Designing a minibinder against a CdvA-like coiled-coil domain-containing protein from Thermoprotei

Target sequence: MPVLVSRSRLTRILYDMKMLRRRLELLEVRLERSLESKKSKEAENSIIRSYSNAIRQIRFVVYSLEVLEVKLESILALNAMTQDLVVVREALKELSRRVRSLPEVSAILDDIGDSIGDVMAEIPVDVDQQVIAVRREAAKKILEEAERLVETDNSKASQIAS

Starting minibinder: VREELRRLLKRASEAFLEAFRRYRRRRREEDAFGFPPGPDFIPAKDEFFDQLEPLVFLYVALQA

This is the structural model for those sequences.
């Protein structure tokens, strides 16, 4: 098993995650400025809600990616491979499912998860269903934490805007 | 106006998918043959990432 190839592929995957996050952070700023402009022009509530919903979804993806990047960086640093990769892959799948209203973002997240799956398939380790189930729960907890952070930031943003 | 936005979204989404498929194909070839790792070798990644912003704004406009 070529460890250097697996490391190189994981580094590329980490790069893709970081680039998606960076693009979404810039997009969030642009959406926030547009929302502020719509509010000052007294745009319809449906327009304001549409912008607010998109901002919430983007923040959720950004926070989720931040956590997953830290986990993937730890895996690379420690050469700890198989079962922790399951957590990252499962979290990406769940994240993609939750942001289907932005299909192109969902498609990138799916591709990143598939790429992790390809790396896992090259490692000769048996991963039974019980390990997968435990790791899926860990992935859900990561996303629950990201969701909580979004709610905290939205409360602060609402206080400041009001 | 909404029909124009839907047409623009369809066109932008098709352009994204075309660029994304090219990126995925190139990445698979690079992984299979051990071509250079790292972000500086693959400017095509930036190309399809740049297309995300206009797509999201179109989705926001259509959902309003």
């Amino acid at each position: 098993m070529p460890v250097l190839v697996s490391r190189s592929r994981l580094t590329r995957i980490l790069y893709d995650m970081k680039m998606l996050r960076r693009r979404l952070e810039l997009l969030e700023v642009r959406l926030e400025r547009s929302l502020e402009s719509k509010k000052s022009k007294e745009a319809e509530n449906s327009i304001i809600r549409s912008y607010s919903n998109a901002i919430r979804q983007i923040r959720f993806v950004v926070y989720s990616l931040e956590v997953l990047e830290v986990k993937l960086e730890s895996i690379l640093a420690l050469n700890a491979m198989t079962q922790d990769l399951v957590v990252v892959r499962e979290a990406l799948k769940e994240l993609s499912r939750r942001v289907r209203s932005l299909p192109e973002v969902s498609a990138i997240l799916d591709d990143i998860g598939d790429s992790i799956g390809d790396v896992m398939a090259e490692i000769p380790v048996d991963v039974d269903q019980q390990v997968i189930a435990v790791r899926r729960e860990a992935a859900k907890k990561i996303l629950e934490e990201a969701e909580r952070l979004v709610e905290t930031d939205n409360s602060k943003a609402s206080q400041i805007a009001s | 106006v909404r029909e124009e936005l839907r047409r623009l979204l369809k066109r932008a989404s098709e352009a994204f998918l075309e660029a994304f498929r090219r990126y995925r194909r190139r990445r698979r070839e690079e992984d299979a043959f051990g071509f250079p790792p790292g972000p500086d070798f693959i400017p095509a990644k930036d190309e399809f990432f740049d297309q995300l912003e206009p797509l999201v704004f179109l989705y926001v406009a259509l959902q309003a």

Nothing here was measured in the lab; the structures and the outcomes were all computed.

Round 1 mutated the binder from S to H at position 13, R to H at 24, D to S at 50 and V to N at 56. The set was predicted to impair binding severely, and no reliable complex emerged. Binder S13 had hydrogen-bonded to target E104, while binder R24 and D50 had formed salt bridges with target D111 and R23. Binder V56 had rested against target L27, L31 and L102, a greasy patch that probably suited polar asparagine poorly. The starting sequence remained the working design.

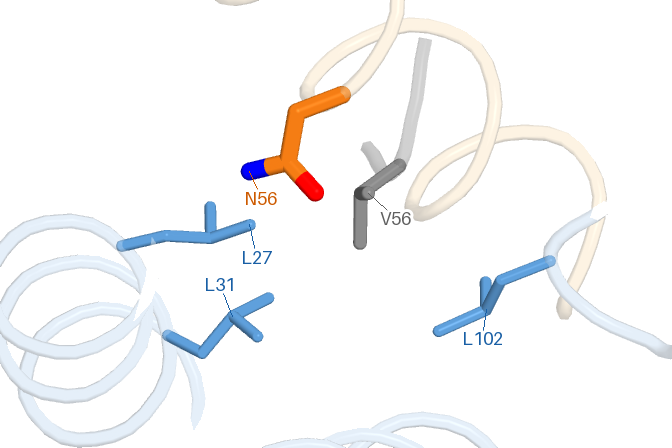
V to N at binder position 56, overlaid on the earlier pose, with the old side chain gray, the new one orange and target L27, L31 and L102 blue. In every panel, a dashed line is a polar contact in that particular model; a bond that most other predictions lack is treated as absent in the text.

In round 2, P to R at position 39 and D to E at 50 had essentially no predicted effect and were not kept. Binder position 39 had no steady contact with either residue, and the longer acid at 50 preserved the salt bridge to target R23. Elsewhere, gained contacts were accompanied by lost ones.

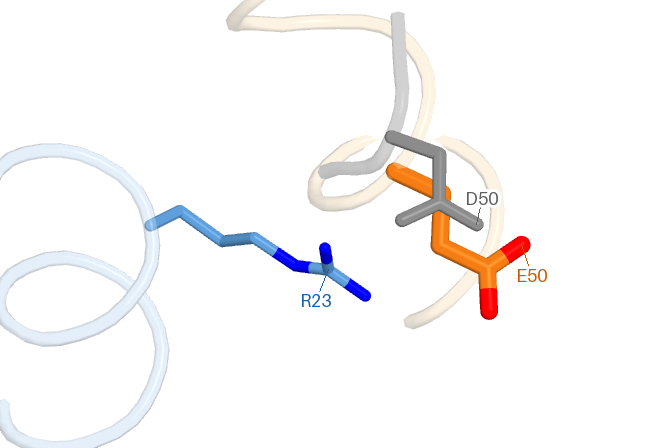
D to E at binder position 50, with target R23.

Round 3 checked S to W at position 13, F to V at 20, F to V at 48 and E to R at 53, and the prediction was a major downgrade with no dependable pose. Binder F20 and F48 had both covered target I108, which smaller valines would reach less easily. Binder E53 had paired with target R30, so arginine there may have turned attraction into repulsion. The working design stood.

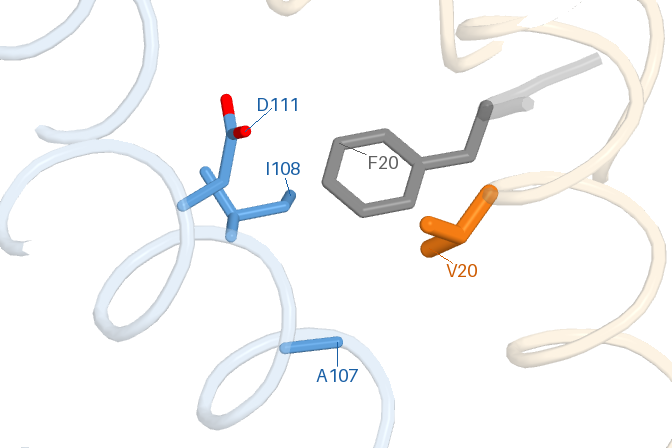
F to V at binder position 20, overlaid on the earlier pose, with target A107, I108 and D111.

Round 4 combined F to H at position 16, Y to N at 23, F to W at 49 and L to V at 52. Predicted binding fell sharply, the binder could not be placed reliably, and the set was dropped. Binder F16 and L52 had lain against target E104 and I108, binder F49 against target M19, L20 and R23, and binder Y23 had hydrogen-bonded to target D16. With so much disturbed at once, no single cause could be assigned.

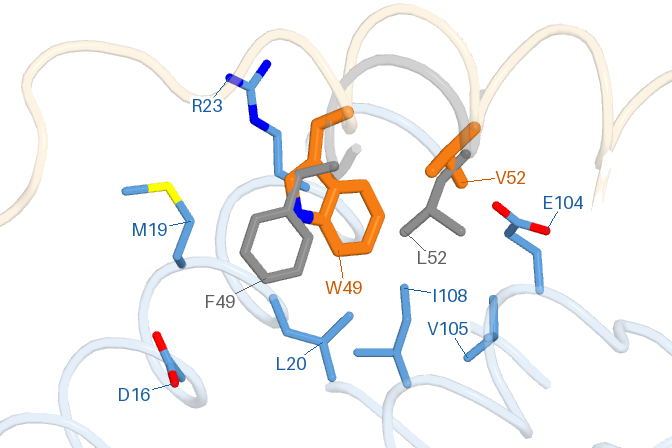
F to W at binder position 49 and L to V at 52, with target D16, M19, L20, R23, E104, V105 and I108.

In round 5, F to H at position 16 and F to Y at 20 were computed to be strongly unfavorable and were discarded. The pose again became uncertain. Both binder phenylalanines had touched target I108, and both replacements kept a ring but added polar atoms, which are costly to bury without a hydrogen-bonding partner.

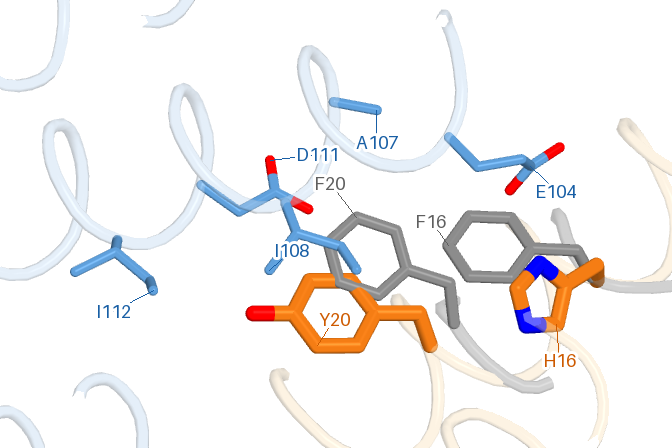
F to Y at binder position 20 and F to H at 16, with target E104, A107, I108, D111 and I112.

Round 6 checked R to K at position 24 and D to S at 46, which looked like an upgrade in predicted binding and became the working design. Binder K24 still leaned on target D111 but lacked the arginine's salt bridge. Binder S46 only grazed target R23, where the aspartate had made another. These losses did not explain the gain, but they suggested that neither bridge was essential.

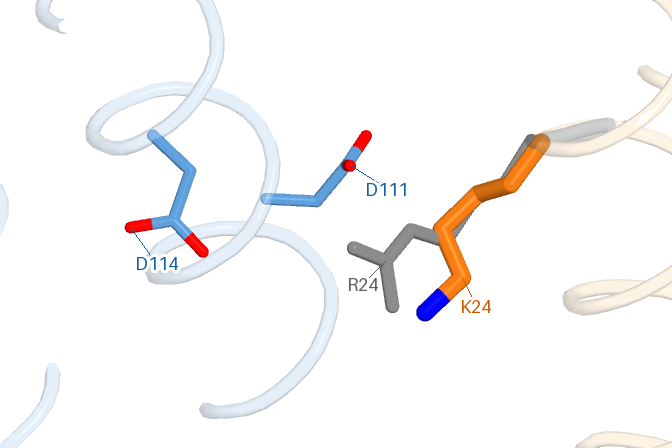
R to K at binder position 24, with target D111 and D114.

Round 7 brought F to Y at position 20, V to L at 56, V to A at 60 and A to P at 64. Together they greatly weakened predicted binding, gave no trustworthy pose and were rejected. Binder V56 had met target L27 and L102, binder V60 target S50 and Y51, and binder A64 target I47. Resizing the valines may have spoiled a close fit, although tyrosine at 20 had also been part of an earlier loss.

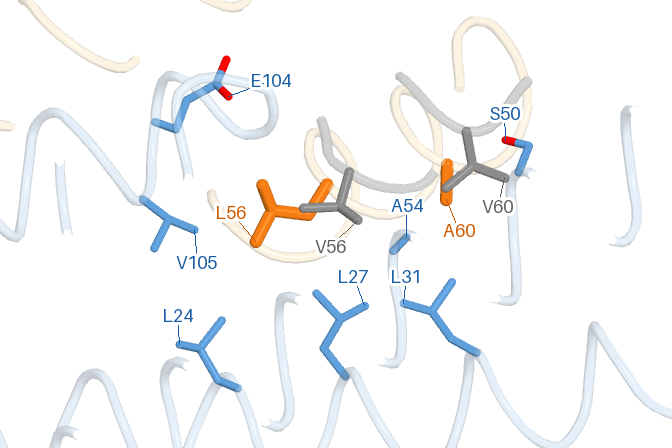
V to L at binder position 56 and V to A at 60, with target L24, L27, L31, S50, A54, E104 and V105.

In round 8, D to E at position 31, V to I at 56, Y to W at 59 and Q to T at 63 were highly unfavorable in the prediction and were not kept. Binder E31 held the salt bridge to target R12 but lost target R9, and binder I56 kept target L27 but lost L102. Binder W59 gave up the tyrosine's hydrogen bond to target E104 for one to the backbone of target S101. A new hydrogen bond from binder T63 to target S50 apparently did not compensate.

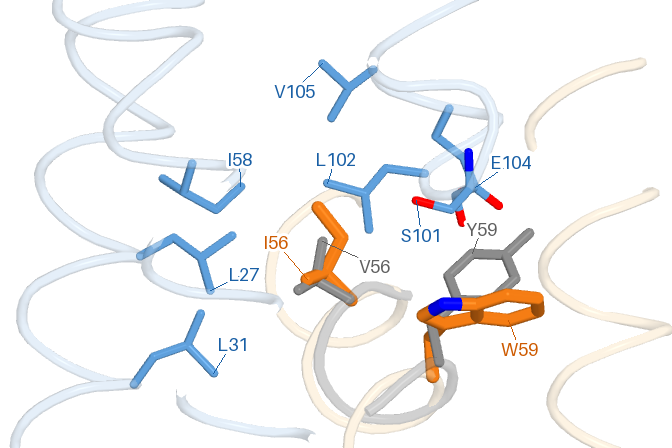
Y to W at binder position 59 and V to I at 56, with target L27, L31, I58, S101, L102, E104 and V105.

Round 9 checked F to K at position 35 and F to E at 57, a predicted downgrade that left the working design unchanged. Binder K35, in a loop, merely brushed target S8. Binder F57 had spread across target L27, R30, L31 and Y51, whereas the glutamate kept L27 and took over the salt bridge to R30 from binder E53. Hydrophobic coverage had probably been traded for a charge pair the binder already had.

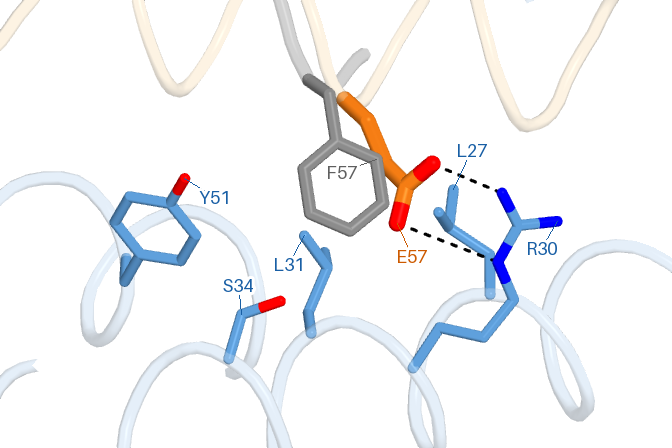
F to E at binder position 57, with target L27, R30, L31, S34 and Y51.

Round 10 paired F to M at position 16 with F to W at 57. Predicted binding suffered badly, no convincing pose remained, and the pair was dropped. Both replacements were hydrophobic, so shape plausibly mattered too. Methionine offered no flat ring to target E104 and I108, and tryptophan may have been too bulky beside target L27, L31 and Y51.

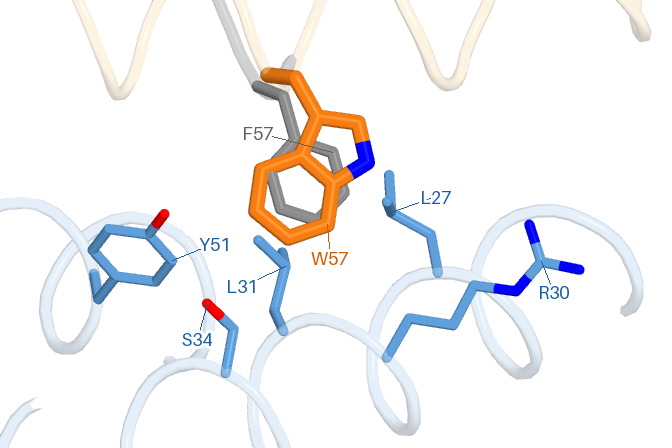
F to W at binder position 57, with target L27, R30, L31, S34 and Y51.

In round 11, Q to T at position 63 and A to Y at 64 were predicted to be very unfavorable and were set aside. Binder T63 gained a hydrogen bond to target S50, which the glutamine had hardly reached. Binder Y64 lay against target S46 instead of I47, the alanine's partner. Losing that hydrophobic contact may have mattered, but it did little to explain so large a drop.

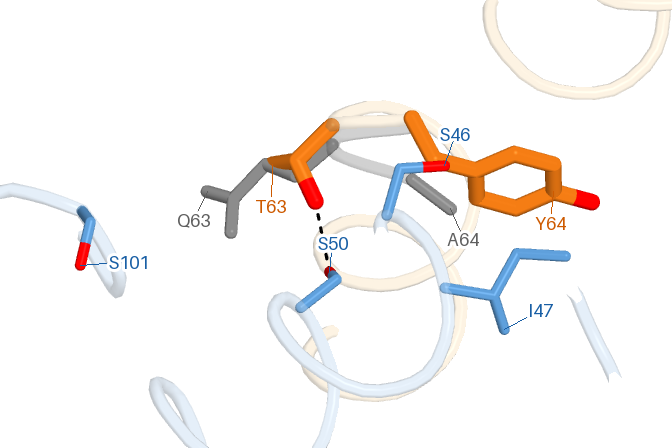
A to Y at binder position 64 and Q to T at 63, with target S46, I47, S50 and S101.

Round 12 checked F to W at position 41 and Q to S at 63, which looked like a wash in the prediction and were not adopted. Binder F41 had rested on target R12, while the tryptophan only skimmed target Y15 and D16. Binder position 63 stayed at the fringe of target S50. Neither new side chain found a firm partner.

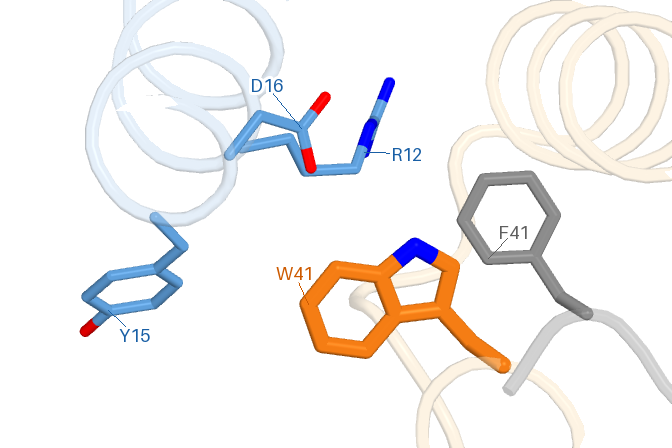
F to W at binder position 41, with target R12, Y15 and D16.

Round 13 introduced E to M at position 30 and E to D at 53, which improved predicted binding and joined the working design. Binder E30 had by then no steady contact, and the methionine lightly touched target R12. Binder D53 retained the packing on target L27 and R30 and the salt bridge to R30, while binder K45 newly reached target M19. The shorter acid may have let the helix sit closer, but neither mutation was tested alone.

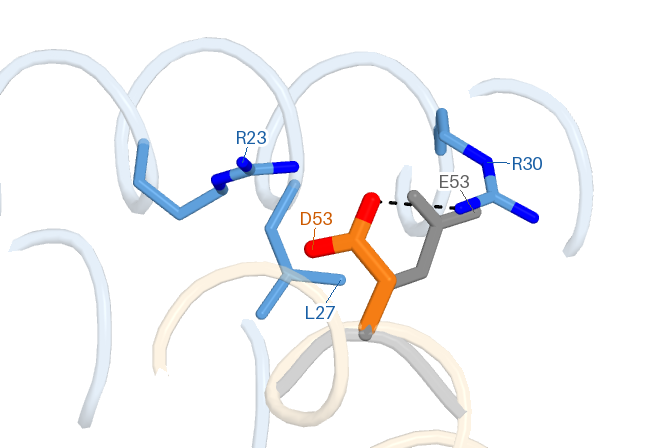
E to D at binder position 53, with target R23, L27 and R30.

In round 14, F to Y at position 41, F to M at 48, F to L at 49 and L to V at 55 were computed to be favorable, and all were carried forward. Binder F41 had by now only grazed target R12; the tyrosine lay against it and hydrogen-bonded to target D16. Binder L49 kept target M19 and L20, gave up I108, and gained packing and a backbone hydrogen bond with R23. Binder M48 and V55 preserved the contacts with target I108 and E104, respectively.

Binder D53 also gained a salt bridge to target R23, and binder V56 regained target L31, although contacts from binder F20 to target I108, binder D31 to target R9 and binder Y59 to target L102 lapsed. The smaller side chains may have eased the fit, but the credit belonged to the whole set.

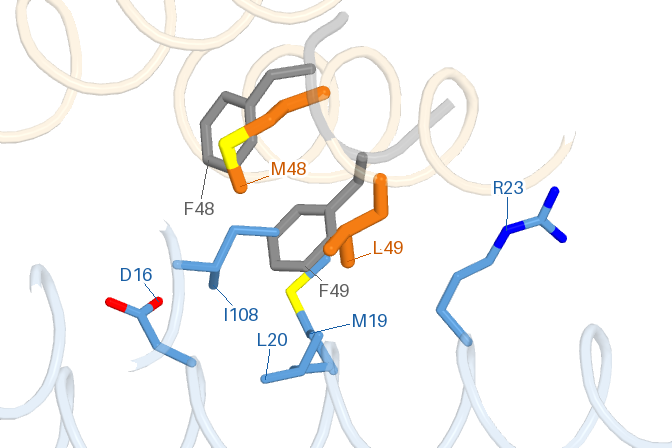
F to L at binder position 49 and F to M at 48, with target D16, M19, L20, R23 and I108.

Round 15 checked D to S at position 31, L to F at 49, V to K at 56 and A to E at 64. The prediction was a steep downgrade without a credible pose, so the working design stood. Phenylalanine at 49 had been tolerated earlier, making the others likelier causes. Serine could not keep the salt bridge to target R12, and charges replaced the nonpolar side chains facing target L27, L31 and I47.

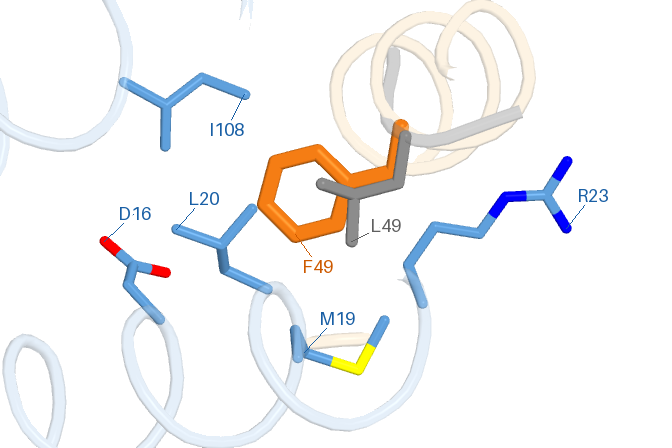
L to F at binder position 49, with target D16, M19, L20, R23 and I108.

Round 16 made V to I at position 60 and A to L at 61, which scarcely moved predicted binding and were not retained. Binder I60 kept the valine's contacts with target S50 and Y51 and added L31 and A54, while binder L61 just reached target Y51. This edge seemed to accommodate extra hydrophobic bulk without rewarding it.

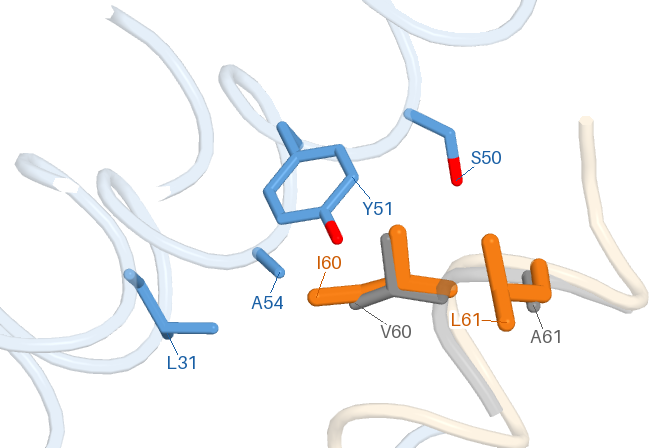
V to I at binder position 60 and A to L at 61, with target L31, S50, Y51 and A54.

In round 17, L to V at position 49, D to E at 53, F to D at 57 and A to Y at 64 were predicted to be deeply unfavorable and were rejected. Binder V49 lost target L20 and the hydrogen bond to target R23, and binder E53 lost target R23 and L27. Binder D57 hardly reached the target leucines that the ring had covered, and binder Y64 exchanged target I47 for S46 and S50. The thinner hydrophobic packing probably accounted for much of the drop.

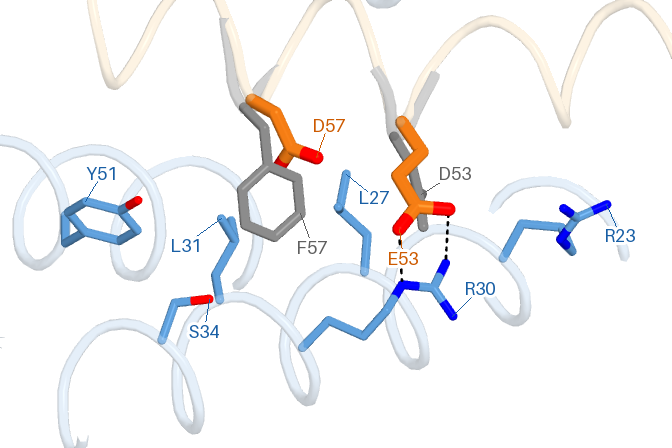
F to D at binder position 57 and D to E at 53, with target R23, L27, R30, L31, S34 and Y51.

Round 18 checked F to Y at position 16 and L to G at 49, which looked like a severe downgrade in predicted binding and were not kept. No reliable pose was found. Glycine removed the side chain that had covered target M19, L20 and R23 and may have loosened the helix, while tyrosine added a hydroxyl to the ring that had faced target E104 and I108.

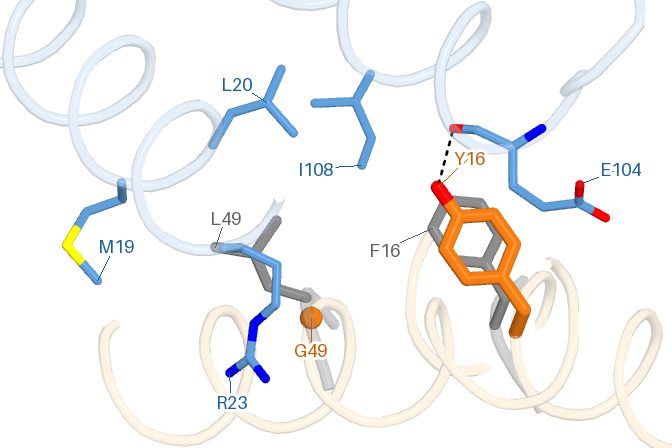
F to Y at binder position 16 and L to G at 49, with target M19, L20, R23, E104 and I108.

The best design overall came from round 14 and included the mutations of rounds 6 and 13. It was predicted to bind far better than the starting design, with a confidently modelled interface.

Final minibinder: VREELRRLLKRASEAFLEAFRRYKRRRREMDAFGFPPGPDYIPAKSEMLDQLDPVVFLYVALQA

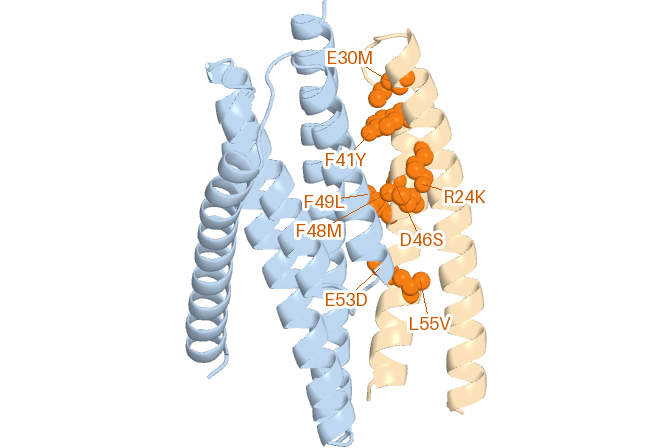
The whole final complex, with the target pale blue, the binder pale orange and side chains that differ from the start as orange spheres.

The predictions favored a closely fitted hydrophobic core. On one side, binder F16, M48 and L52 covered target I108, with binder F20 on target A107 and D111. On the other, binder L49 met target M19 and L20, binder V56 and F57 met target L27 and L31, and binder V60 and A64 reached target Y51 and I47, respectively. Phenylalanine was favored at binder positions 16, 20 and 57, valine at 56 and alanine at 64. Every variant that changed one of these fared worse, though always with other mutations present.

Around that core, the favored design placed acids at binder positions 31, 50 and 53 against target R12, R23 and R30, and an arginine at 27 against target D111. Binder Y23 and Y41 hydrogen-bonded to target D16, and binder S13 to target E104. The predictions argued against putting polar or charged groups on the hydrophobic patches, stripping the side chain from binder position 49, or adding bulk at 64. Extra contacts at the rim were no guarantee of better predicted binding, and the salt bridges from binder positions 24 and 46 appeared dispensable.